User: How can a binder hold a surface that mixes charged helices, exposed aromatic rings and a strand's polar backbone? My target is prefoldin subunit 1 from Mesangiospermae, and I have an 87-residue minibinder.

Target: MASSSSATGTNLDLMKKVRSHEVAIAELSNLSSSRTVYQKNGNLFFRTTSQKATASEQKQLDSAKAKLEG

Starting binder: SNTKYAVRVIIALDEKKGIGILIFIIFRDDEPAKRFVFEIPVEKEVDLGEDYRAFIDLVIEDEKEIEKMFEEIKNIHENFHRKIRNQ

Here is the predicted structure of the unmutated complex.
């Protein structure tokens, strides 16, 4: 019954990731596609474009959704 | 203690104007609750800590979470300026 709280916690973590990626994509969409942005990867920021950053966020969103559905 | 906060950061650069655009999204209980946008000159190092603290105080009521968010935002800003200044 509610004993699946560990699995429920995993789904909540995935839903957090989905939500976070959706918000990031929305913010990036407000920038021109060629705008320089910095993506955090570990403790470092690397320069990219808003278009490439959006694609990266979308890939991560799709991955998180796939795990949530699977 | 029961309310969870997190921050997501997007940093953009307008090279023509020489400004950085820092977008901070505060999540409360995993939902976006507040959005801060700062435009700062990339040619100058500025201390955003006190300015960010004032905005955080307006949104977050838990003193311990305020300190946590303040430190995260400061670290992100300092890392960004370190990278720009070293170029």
């Amino acid at each position: 019954m509610a004993s699946s709280s560990s699995a429920t916690g995993t789904n909540l973590d995935l839903m957090k990731k989905v939500r976070s990626h959706e918000v990031a994509i929305a913010e990036l969409s407000n920038l021109s596609s060629s705008r320089t942005v910095y993506q955090k990867n570990g403790n470092l920021f690397f320069r990219t474009t808003s278009q490439k950053a959006t694609a990266s966020e979308q890939k991560q969103l799709d991955s998180a959704k796939a795990k949530l559905e699977g | 203690s029961n309310t969870k906060y997190a921050v997501r950061v997007i940093i953009a650069l307008d090279e023509k104007k020489g400004i950085g655009i820092l977008i901070f999204i505060i999540f409360r209980d995993d939902e976006p609750a507040k959005r801060f946008v700062f435009e700062i000159p990339v040619e100058k190092e500025v201390d955003l800590g006190e300015d960010y603290r004032a905005f955080i105080d307006l949104v977050i009521e838990d003193e311990k979470e305020i300190e946590k968010m303040f430190e995260e935002i400061k670290n992100i800003h300092e890392n960004f300026h370190r990278k720009i200044r070293n170029q």

Reply: It has to match shape, charge and hydrogen bonding at once, and your starting binder has no reliable modelled placement. Every structure and outcome here is computed, with no experiment behind it. Each variant mutates the working design, meaning the best binder so far, and replaces it only by ranking higher.

User: Are I11A, F36K and K83E harmful or helpful to the complex?

Reply: Helpful, by prediction, and all three carry forward. A defined complex appears, with binder Ala11 pairing backbones with target Tyr38, and binder Ala11 and Glu83 resting against target Phe45. Binder Lys36 makes no lasting contact. The smaller alanine may let the strands meet, though its effect isn't isolated.

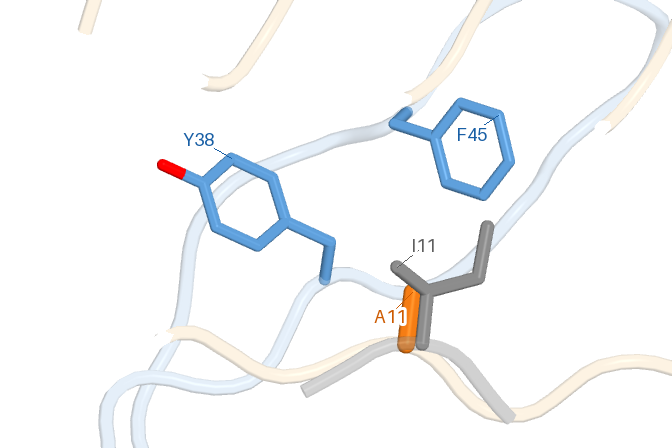
I11A near target Tyr38 and Phe45, with the old side chain gray, the new one orange and target residues blue. Only one of the repeated predictions is pictured each time, with dashes for its possible hydrogen bonds; a bond that most other predictions lack is treated as absent in the text.

User: Is binding increased, decreased or unchanged by V9L and F80S?

Reply: Greatly decreased in the model, with no dependable pose. Binder Val9 and Phe80 both contact target Phe45 in the working design. Leucine may crowd that ring, while serine gives up aromatic packing.

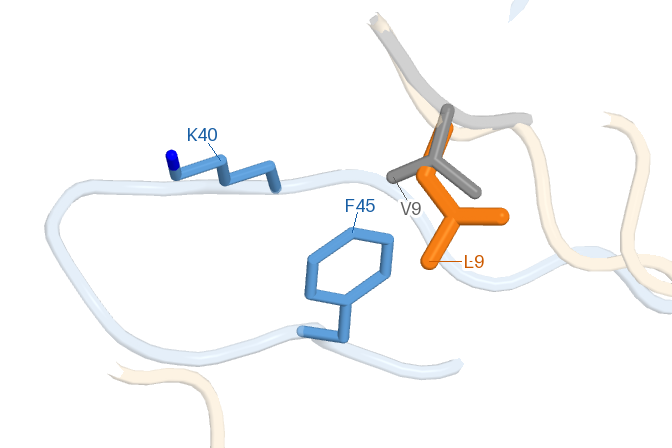
V9L beside target Lys40 and Phe45.

User: Would R8P with D14E be a gain or a loss?

Reply: A large predicted loss, leaving placement uncertain. Binder Arg8 and Asp14 form salt bridges with target Glu57 and Arg35, respectively. Glutamate keeps its charge, but proline cannot replace arginine's and may distort the strand.

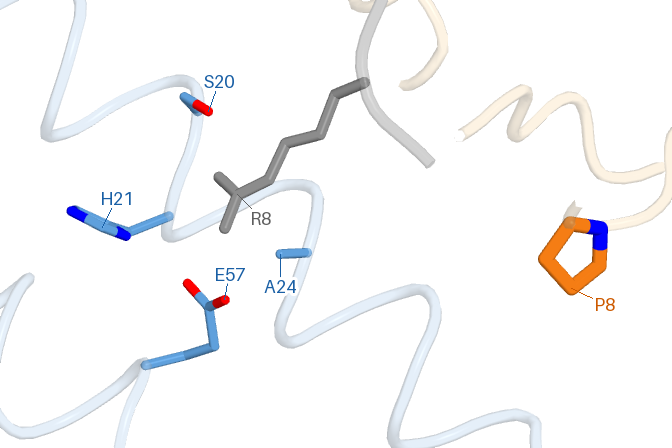
R8P overlaid on the earlier pose, near target Ser20 and Glu57.

User: Do P32W and F80Y improve affinity?

Reply: No, expected affinity drops sharply, and no clear complex emerges. Binder Pro32 meets target Val23, and binder Phe80 meets target Tyr38 and Phe45. A bulky indole or an added hydroxyl may not fit these spots.

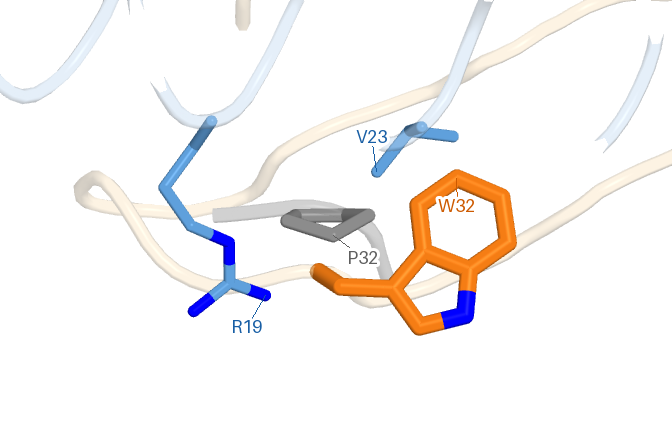
P32W beside target Arg19 and Val23.

User: Tighter or looser after E31R, P32K and I76S?

Reply: Far looser, as modelled, without a settled pose. Binder Glu31 pairs with target Arg19, so positive charges there and next door probably repel. Serine also removes the hydrocarbon that binder Ile76 lays against target Lys40.

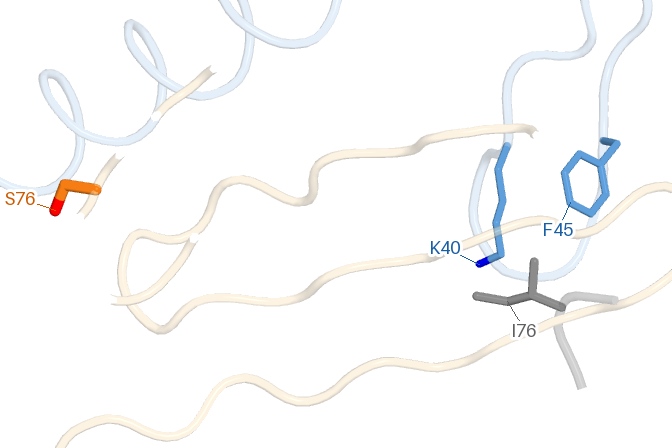
I76S overlaid on the earlier pose, near target Lys40 and Phe45.

User: Would V9M and I23L disrupt binding?

Reply: Yes, predicted binding is badly disrupted, and the docking becomes unreliable. Binder Val9 sits against target Lys40 and Phe45, and binder Ile23 against target Glu27. Both mutations stay hydrophobic, so losing strand-friendly beta branching may matter.

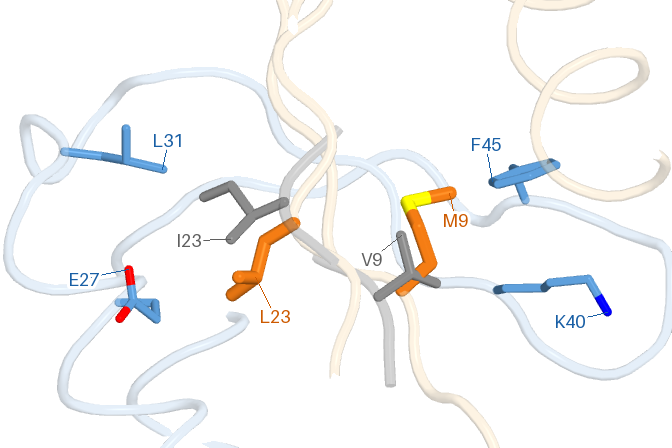
V9M and I23L with target Glu27, Lys40 and Phe45.

User: Do I10Q and D30G harm or help?

Reply: They help greatly in the prediction, and both join the working design. Binder position 10 shifts from target Ala24 and Glu27 to Leu28, while loop residue Gly30 gives up aspartate's salt bridge to target Lys16. Binder Arg8, Ile25 and Phe27 gain packing along the target helix, although other contacts lapse. A more flexible loop may let the sheet settle differently.

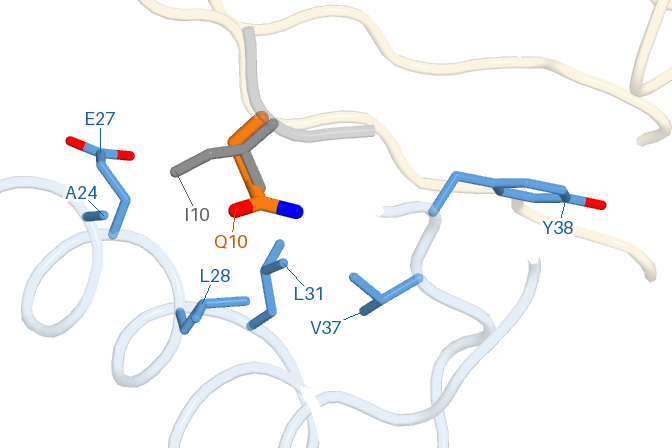
I10Q among target Ala24, Glu27 and Leu28.

User: How would you classify binding after T3Q and A12D?

Reply: Essentially unchanged by computation, so neither is kept. Binder Asp12 turns packing against target Arg35 into a salt bridge, and binder Gln3 adds a backbone hydrogen bond to target Lys16. Binder Leu13 loses its backbone pairing with target Thr36, perhaps cancelling those gains.

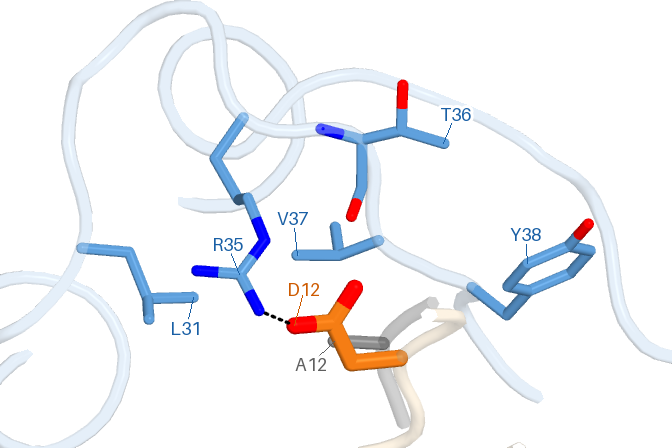
A12D near target Arg35, Thr36 and Val37.

User: Gain or loss from F27D, G30N and N79M?

Reply: A heavy modelled loss, with no convincing placement. Aspartate removes the binder ring covering target Ser20 and Val23, and methionine cannot reproduce binder Asn79's hydrogen bond to the target Asn43 backbone. Replacing glycine may also restrict the loop.

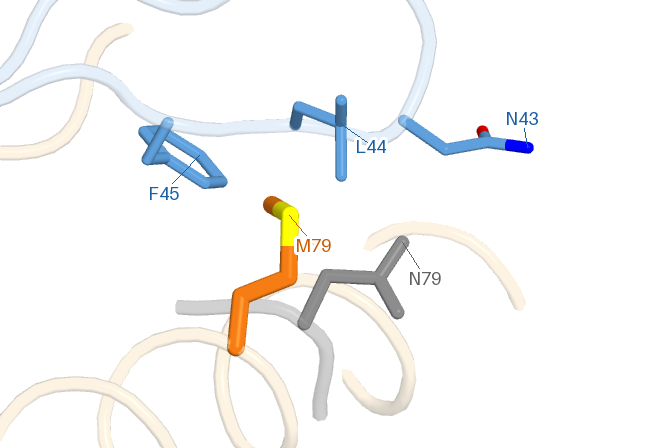
N79M overlaid on the earlier pose, near target Asn43 and Phe45.

User: Does affinity improve with D29Q and N79F?

Reply: No, predicted affinity falls steeply, and the pose is unresolved. Binder Asp29 only grazes target Lys16, so the likelier cause is swapping binder Asn79's hydrogen-bonding amide for a large ring.

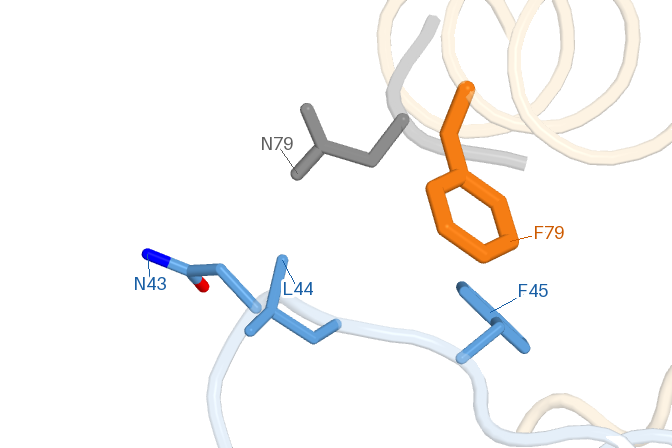
N79F beside target Asn43, Leu44 and Phe45.

User: Tighter or looser with T3S, R8L and N79E?

Reply: Much looser, the model suggests, with no clear orientation. Leucine cannot make binder Arg8's polar links to target Ser20 and Glu57, and glutamate lacks binder Asn79's hydrogen-bond donor. Binder Thr3 hardly reaches the target and probably matters less.

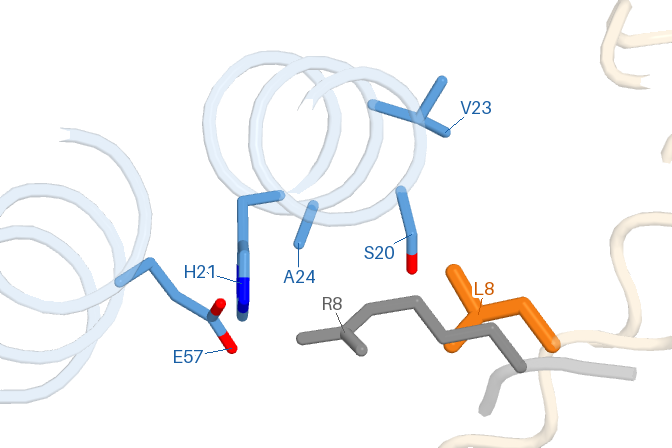
R8L overlaid on the earlier pose, near target Ser20, Ala24 and Glu57.

User: Would F80S and I84Y disrupt the complex?

Reply: Yes, severely: no trustworthy complex is predicted. On the binder's second helix, Phe80 covers target Tyr38 and Phe45, and Ile84 adjoins that tyrosine. Serine probably leaves a hollow that a bigger neighbour cannot repair.

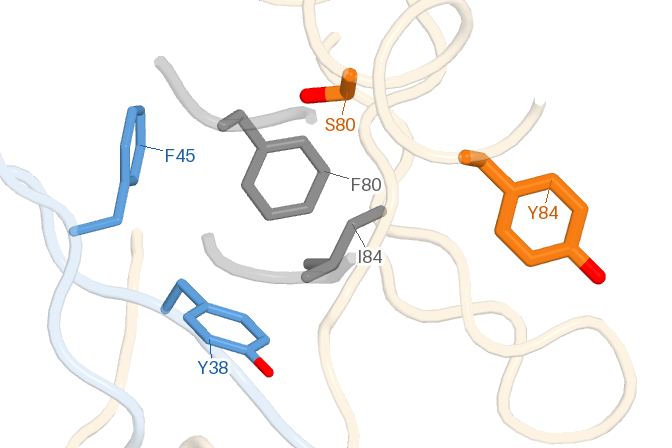
F80S and I84Y overlaid on the earlier pose, beside target Tyr38 and Phe45.

User: Are E31W and P32Y harmful or helpful?

Reply: Very harmful, as computed, leaving the arrangement in doubt. Binder Glu31 and Pro32 nestle against target Arg19. The aromatics remove glutamate's salt bridge and may overcrowd the helix face.

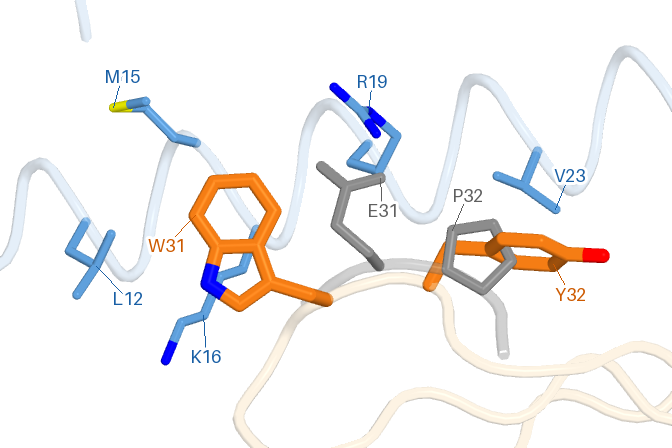
E31W and P32Y near target Lys16, Arg19 and Val23.

User: Increased, decreased or unchanged binding with F27I and G30E?

Reply: Strongly decreased in the prediction, although a pose survives. Binder Ile27 still reaches target Ser20 and Val23 and adds Arg19, which binder Glu30 merely brushes. The cost may lie elsewhere: binder Glu31 loses its salt bridge to target Arg19, and binder Val9 leaves target Phe45.

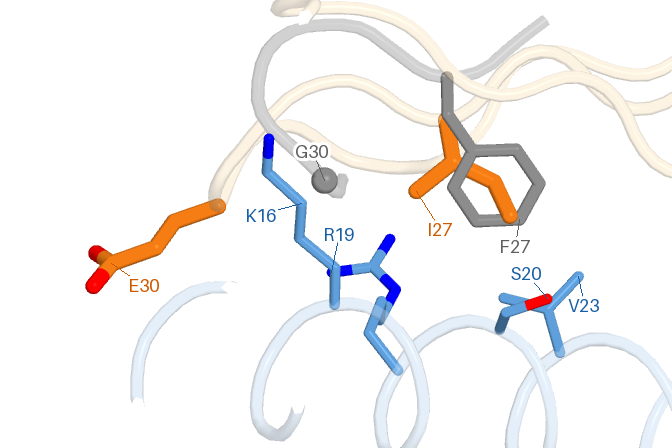
F27I and G30E near target Arg19, Ser20 and Val23.

User: Would Q10H, E15Q and P32G be a gain or a loss?

Reply: A major expected loss, with no firm docking. Binder Gln10 touches target Leu28, Glu15 hydrogen-bonds to target Thr36, and Pro32 lies against target Arg19 and Val23. With separate patches altered together, the contacts don't single out a cause.

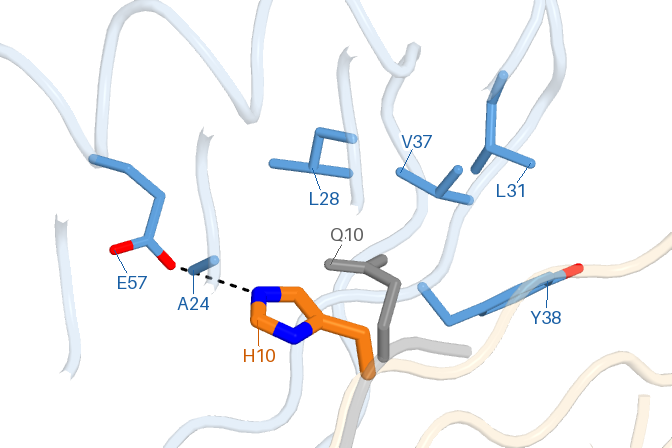
Q10H among target Ala24, Leu28 and Val37.

User: Do A11V, D14Y and I21E improve affinity?

Reply: No, modelled affinity drops a long way, and placement is unreliable. Binder Asp14 and Ile21 only skim target Arg35, whereas binder Ala11 sits where the strands pair. Valine may obstruct that pairing, as the starting isoleucine might, though the other mutations could disturb the fold.

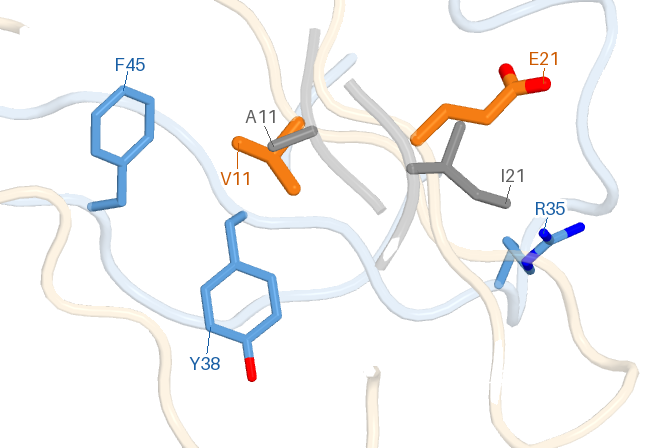
A11V and I21E with target Arg35, Tyr38 and Phe45.

User: Tighter or looser after K4E and E83K?

Reply: Tighter, by prediction, and both are kept. Binder Glu4 forms a salt bridge with target Lys16, where the like-charged lysine has no stable contact. The restored binder Lys83 keeps the packing against target Tyr38 and Phe45 and hydrogen-bonds to the latter's backbone. Binder Gln87 also engages target Tyr38. Either mutation could drive the gain.

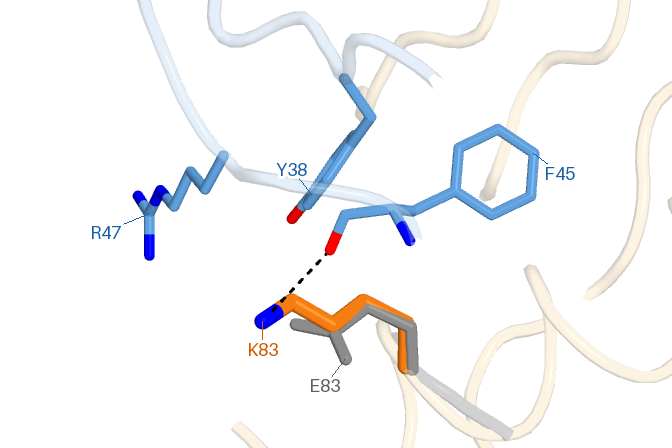
E83K beside target Tyr38, Phe45 and Arg47.

User: Would Q10I, L13Y and K83V disrupt binding?

Reply: No, predicted binding looks undisturbed, and the working design stays. Binder Ile10 returns to target Ala24 and Glu27, Tyr13 reaches target Tyr38, and Val83 still touches both target rings but loses lysine's hydrogen bond. These trades appear to balance.

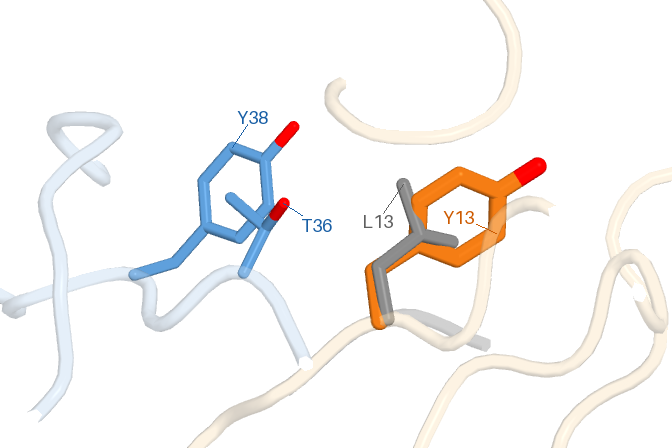
L13Y beside target Thr36 and Tyr38.

User: Which design is best overall, and what does this target want?

Reply: The best carries K4E, I10Q, I11A, D30G and F36K, and its predicted interface ranks far above the start.

Best design: SNTEYAVRVQAALDEKKGIGILIFIIFRDGEPAKRKVFEIPVEKEVDLGEDYRAFIDLVIEDEKEIEKMFEEIKNIHENFHRKIRNQ

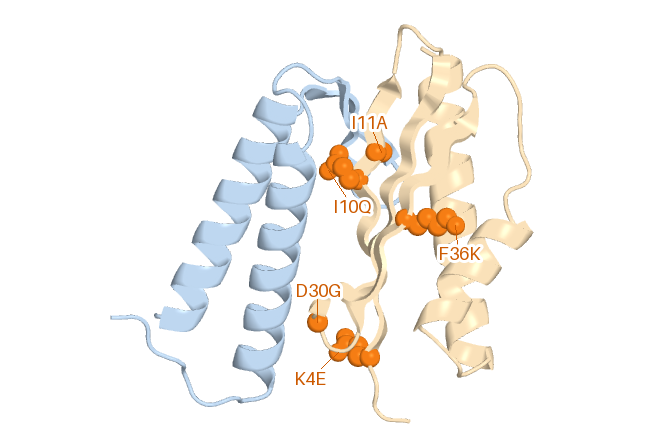
The final complex, with the target pale blue, the binder pale orange and side chains differing from the start as orange spheres.

The predictions favor a binder strand whose positions 11 and 13 pair backbones with target Tyr38 and Thr36, with a small alanine at 11. Around target Tyr38 and Phe45, they favor hydrophobic cover from binder Val9, Ile76, Phe80 and Ile84, edged by hydrogen bonds from Asn79 and Gln87.

Along the target helices, they favor complementary charges: binder Glu4 and Glu31 opposite target Lys16 and Arg19, and binder Arg8 and Arg35 opposite target Glu57 and Glu27. Binder Phe27 and Pro32 cover target Val23, with glycine in the loop between them. Binder positions 10, 13 and 83 appear more tolerant.

Because the mutations come in groups, these preferences are inferences. The predictions argue against added bulk at binder positions 9, 11 and 32, against replacing Asn79 or Phe80, and against removing the charges of Arg8 and Glu31.